The target was a PTS sugar transporter from Actinomycetes, possibly a single domain of it: MDIRSEELLDAVGGKDNVNNVEACITRLRLEVKDPEKVNEDALRNAGAFGVVLQDSVVQVVVGPVADNLGESMTSLLDD

The starting binder was a nanobody: EVQLVESGGGVVQPGGSLRLSCVASRIDYRLLFMAWYRQTPGNQRDWLATIGDRGNTRYADSVKGRFTVSRDNAKNTVYLQMNSLRPEDTALYYCRDMLNDYWGQGTLVTVSS

Structure prediction before any mutation:
Amino acid sequence: MDIRSEELLDAVGGKDNVNNVEACITRLRLEVKDPEKVNEDALRNAGAFGVVLQDSVVQVVVGPVADNLGESMTSLLDD
Amino acid sequence: EVQLVESGGGVVQPGGSLRLSCVASRIDYRLLFMAWYRQTPGNQRDWLATIGDRGNTRYADSVKGRFTVSRDNAKNTVYLQMNSLRPEDTALYYCRDMLNDYWGQGTLVTVSS
């Protein structure tokens, strides 16, 4: 199953809820404005291995495609 | 601080099998999001397999069908079962904690006659 960056963004509350995204080898690290908008089940349904939320930082475990997903998400945030 | 310890490496003939193990130095450290990598001299560490907190797995195309990652939650141990081994599988094998970026020290697998 291919992981789609648009679905990941929707699952964390949309691009307006995301301040920053960074790829860390096997996970995406996102800073969000409102952590209550982060939907763990939606992230898993989109293909994430798992989610760790602490304060306003969301780590989405995706595996080795993290760099590609991070670049795609950054492009979506720039529009 | 946590250390990851791999074991189970050794010398095996082509076509053989090995099972690698990965444990944490602390009994209370959970191995929820774990990956296996391997490295040959002069190359980057190559990702092989990942296992998540619900037992969900993913594999690199190069090992799909030959390697199986699993976890025994009662023993807090992650395994890599390697079947149909080939000389190109010769490498130093590492387990990695995907959330805290801990690496093990590696266990050497040599596939040679």

The site centred on the target's strand residues F49, G50, V52 and V61, a largely nonpolar patch bordered by R27, the helix residue R44, and loops carrying I25, T26, G47 and P64. Residues are numbered sequentially along each chain, not by an antibody scheme. Nothing was measured experimentally; all structures and binding effects were computational predictions. Each round altered the parent, the best design up to that point.

Round 1 made the replacements T50R/D53N in the binder's CDR2, where T50 lay against target F49 and D53 formed a salt bridge with target R44. Predicted binding was weaker. The variant could not be placed reliably on the target. Crowding by arginine or loss of the negative charge could each have been responsible.

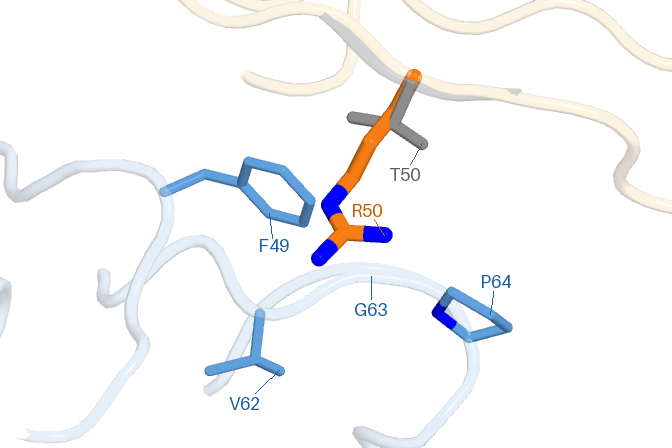
T50R overlaid on the parent's pose, with the old side chain gray, the new one orange, and target F49, V62, G63 and P64 blue. Dashes in these pictures mark polar contacts in a single prediction; some don't hold up in repeat predictions, and the text doesn't count them.

Round 2 tried D53E alone, lengthening the partner of target R44 while keeping its charge. Predicted affinity was lower, and the binding geometry was uncertain. The salt bridge may depend on the reach of the side chain as well as its charge.

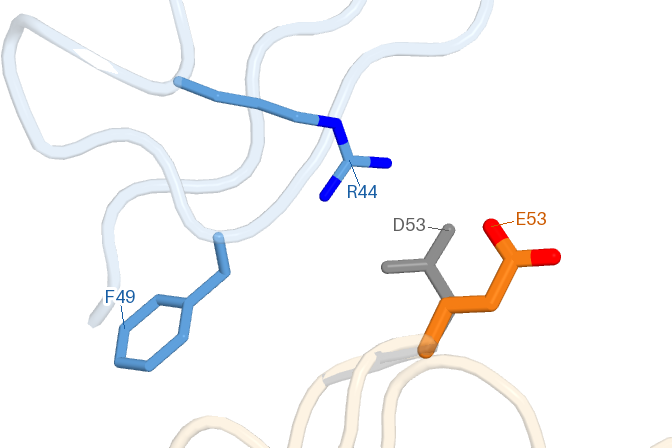
D53E on the parent's pose, beside target R44 and F49.

In round 3, D101A removed the CDR3 carboxylate that paired with target R27. This reduced predicted binding. No dependable model of the complex emerged, but the acid appeared to be useful in this parent.

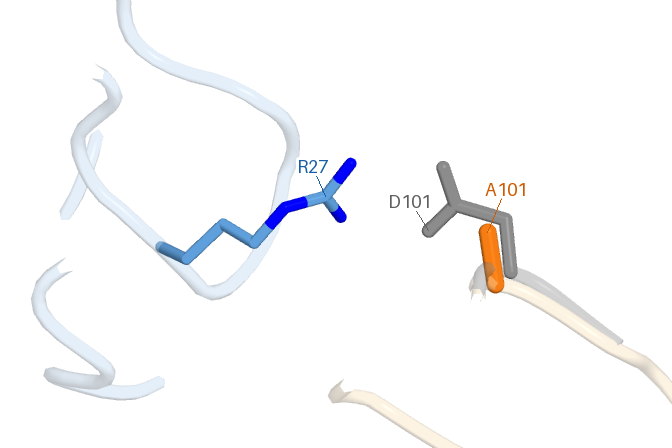
D101A on the parent's pose, with target R27.

Round 4 introduced R58L in CDR2. The arginine had hydrogen-bonded to the backbone of target G47 and rested against target F49. The variant had weaker predicted binding, and its contacts could not be assigned. Leucine can cover an aromatic ring, but its side chain cannot donate a hydrogen bond, which may explain the loss.

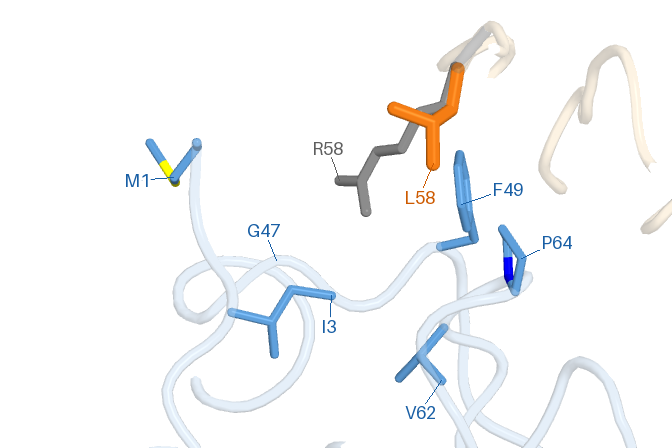
R58L on the parent's pose, near target G47, F49, V62 and P64.

Round 5 combined D53S/R96Y, changing the partner of target R44 and a CDR3 residue that lay against target I25. Predicted binding was reduced. With the pose unsettled, neither replacement could be blamed alone, and the starting design remained the parent.

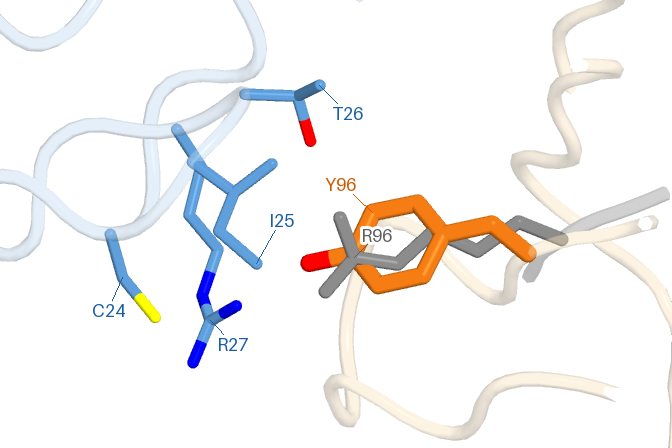
R96Y with target C24, I25, T26 and R27.

Round 6 tested F33W/T50S. In CDR1, F33 covered target F49, G50 and V61, while binder T50 also touched F49. Predicted binding was much stronger, and both replacements were carried forward. W33 kept the phenylalanine's contacts, reached target V52 and hydrogen-bonded to the backbone of target F49, a residue that S50 still touched. Tryptophan offers a broader ring and an NH donor, a plausible match for an exposed strand, although this round did not separate the two replacements.

Nearby, binder R96 gained a hydrogen bond to target T26, and binder M98 and L99 reached target F49 and Q59, respectively. Hydrogen bonds from binder N56 to the target F49 backbone and from the binder M98 backbone to target R27 were lost.

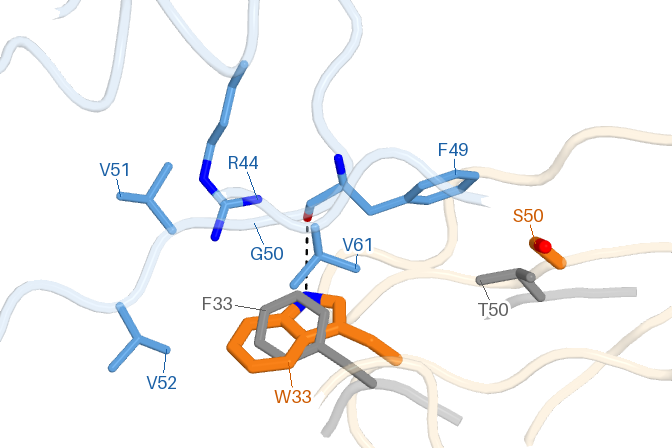
F33W/T50S with target F49, G50, V52 and V61.

Round 7 applied D101A to the new parent, in which D101 still paired with target R27. Predicted affinity was much lower, and no reliable pose was found. The acid evidently still mattered alongside W33 and S50.

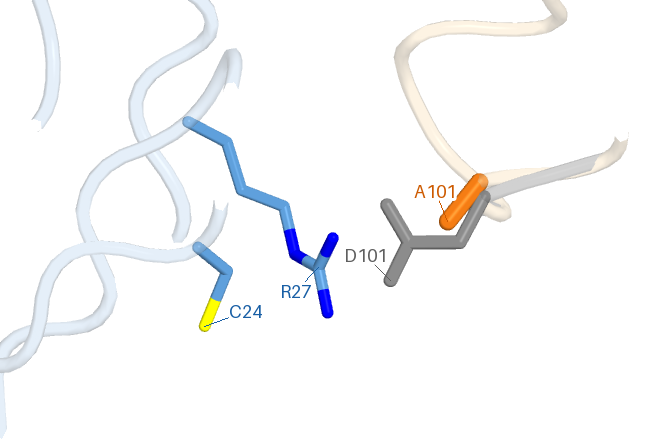
D101A on the parent's pose, beside target C24 and R27.

Round 8 made R54K/L99D. Binder R54 lay against target R44 despite their like charges. Binder L99 touched target V52, Q59 and V61, and its backbone hydrogen-bonded to target R27. Predicted binding was greatly reduced, leaving the new contacts uncertain. Placing a carboxylate against two valines seemed the likelier cause, because burying a charge is costly, but the lysine may have contributed.

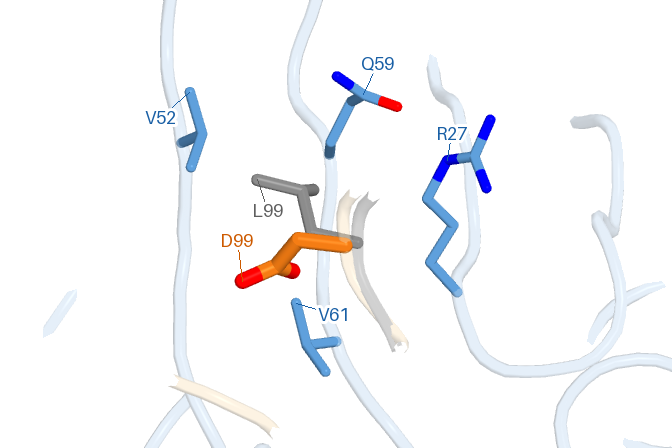
L99D on the parent's pose, among target R27, V52, Q59 and V61.

In round 9 the replacement was R96V. The arginine touched target I25 and hydrogen-bonded to target T26, while sitting close to the positive charge of target R27. Predicted binding was improved, and V96 joined the parent. The valine made no persistent contact with the target, so the gain probably came from relieving charge repulsion that had cost more than the arginine's contacts were worth.

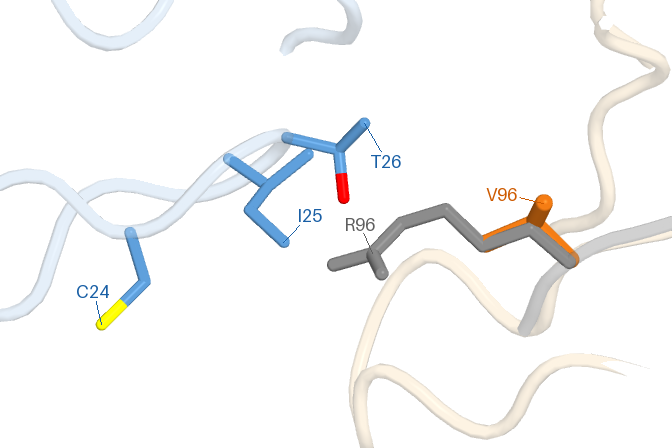
R96V with target C24, I25 and T26.

Round 10 returned to D101A, again removing a salt bridge to target R27, now with valine at binder position 96. Predicted affinity was higher, and A101 was kept. The alanine only grazed target I25, hardly enough to explain the gain. Both earlier parents given this replacement had contained R96, so D101 may have been offsetting the positive charge gathered around target R27. Once R96 was gone, the cost of stripping water from the carboxylate may have exceeded the value of its salt bridge.

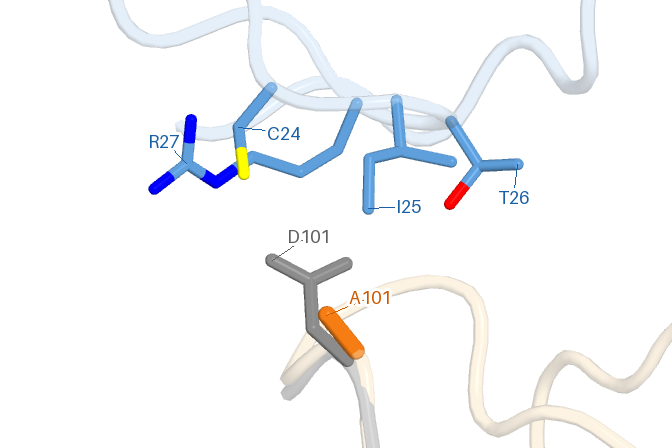
D101A with target C24, I25, T26 and R27.

Round 11 made the reversion W33F. The tryptophan spanned target F49, G50, V52 and V61 and bonded to the F49 backbone. Predicted binding was far weaker. Phenylalanine lost that hydrogen bond and the V52 contact, and binder L99 lost touch with target V61. A new salt bridge from binder R54 to target E40 and the restored bond from binder N56 to the F49 backbone did not compensate. Because S50 stayed in place, this round isolated the value of tryptophan, which likely lay in both its size and its donor group.

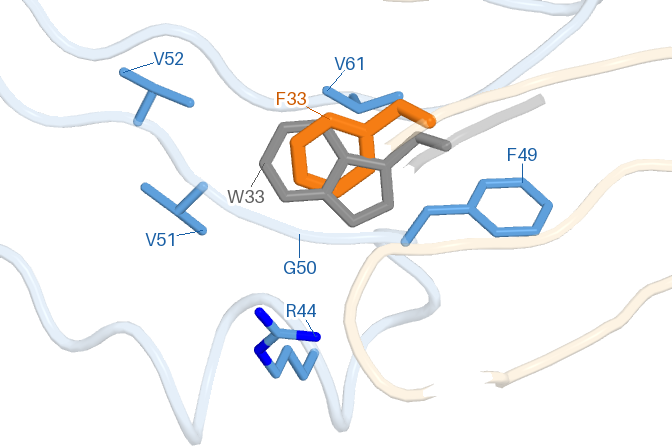
W33F with target F49, G50, V52 and V61.

Round 12 introduced S50T/R58E. Both old residues touched target F49, and R58 also hydrogen-bonded to the backbones of target G47 and V62. The pair gave much lower predicted affinity. T50 and E58 still met F49, but the backbone bonds vanished, as did the contacts of binder M98 with target F49 and binder L99 with target V61. Glutamate cannot donate to backbone carbonyls, an explanation consistent with R58L, though a cost from threonine could not be excluded.

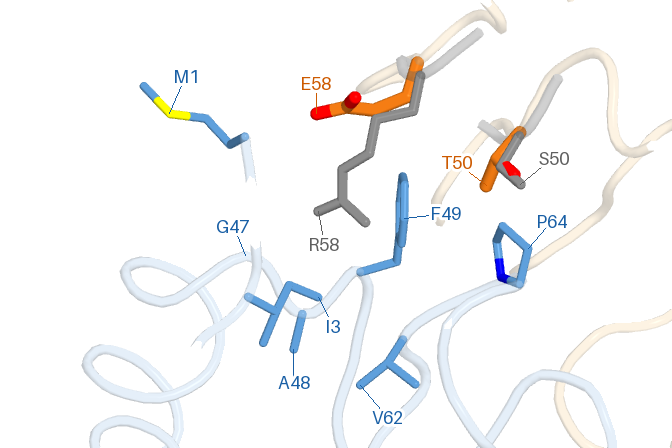
S50T/R58E with target G47, F49, V62 and P64.

Round 13 tested R54T, at the CDR2 arginine that rested against the like-charged target R44. Predicted binding was reduced. Threonine scarcely reached R44, and binder R58 lost its bond to the target V62 backbone. In contrast to position 96, the packing of the long side chain here seemed to outweigh the repulsion.

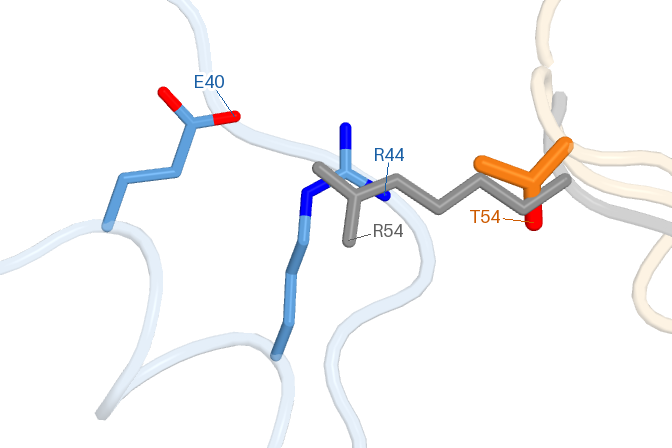
R54T with target E40 and R44.

In round 14, I51Y changed a CDR2 residue that only brushed target F49. Much weaker binding was predicted. Tyrosine made equally little contact, so the interface did not explain the result; the larger ring may have disturbed the nanobody's own packing.

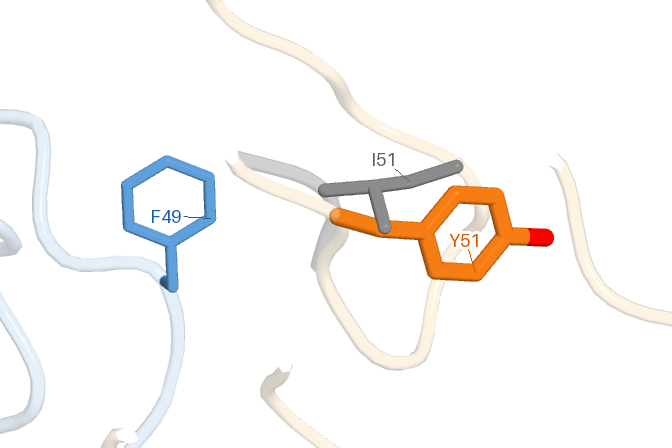
I51Y with target F49.

Round 15 made S50D at the serine lying against target F49. Predicted binding was sharply reduced. Aspartate still touched F49, but binder M98 no longer did, and binder R58 lost its bond to the target G47 backbone. A charge beside the aromatic ring was probably unfavorable and may have unsettled its neighbours.

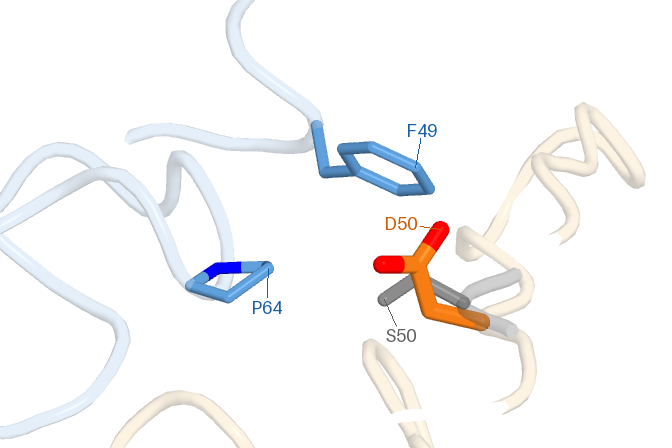
S50D with target F49 and P64.

Round 16 tried D53Y, exchanging the salt-bridge partner of target R44 for an aromatic residue. Predicted affinity was far lower, and the complex could not be modelled with confidence. Together with the other replacements at position 53, this suggested a need for a side chain both short and acidic.

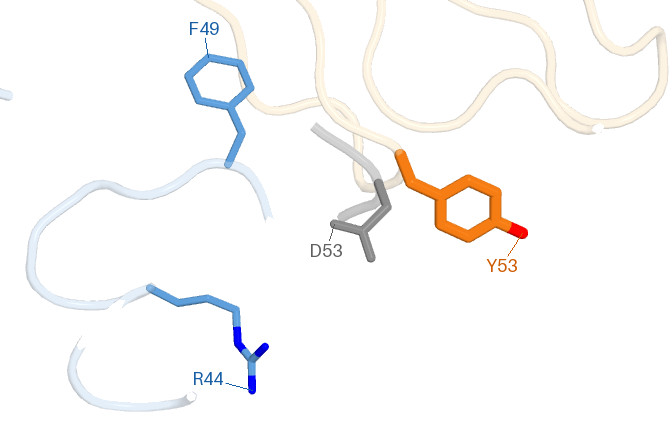
D53Y on the parent's pose, beside target R44 and F49.

The best design came from round 10 and carried F33W/T50S/R96V/A at position 101, the last being the replacement D101A. It had a confidently modelled interface and much stronger predicted binding than the start: EVQLVESGGGVVQPGGSLRLSCVASRIDYRLLWMAWYRQTPGNQRDWLASIGDRGNTRYADSVKGRFTVSRDNAKNTVYLQMNSLRPEDTALYYCVDMLNAYWGQGTLVTVSS

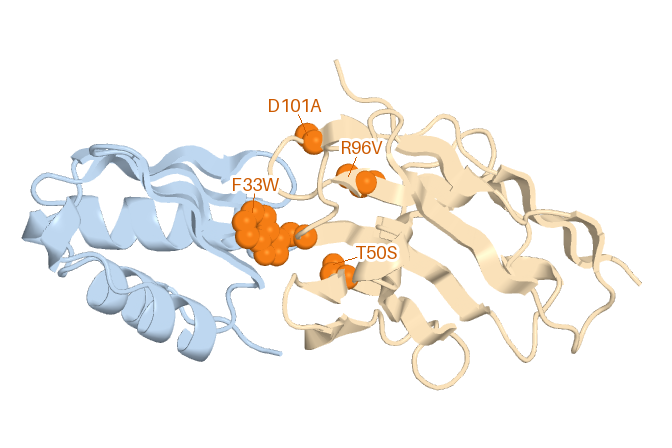
The final complex, with the target pale blue, the binder pale orange and the side chains that differ from the start as orange spheres.

The predictions favored a binder that covers the target's nonpolar strands and hydrogen-bonds to the exposed backbone in and around them. Binder W33 did both, supported by hydrophobic M98 and L99 across target F49, V52 and V61, and by framework W47 on target P64. In the binder's CDR2, they favored a small neutral residue at 50, isoleucine over tyrosine at 51, aspartate at 53 and arginine at 54 against target R44, and arginine at 58 to reach the backbones of target G47 and V62.

Near target I25 and R27, small uncharged residues were preferred at binder positions 96 and 101, but removing D101 helped only after R96 had been replaced. The predictions argued against shrinking W33 to phenylalanine, putting charge at position 50, altering D53 or giving up the donor groups of R58, and probably against an acid at position 99.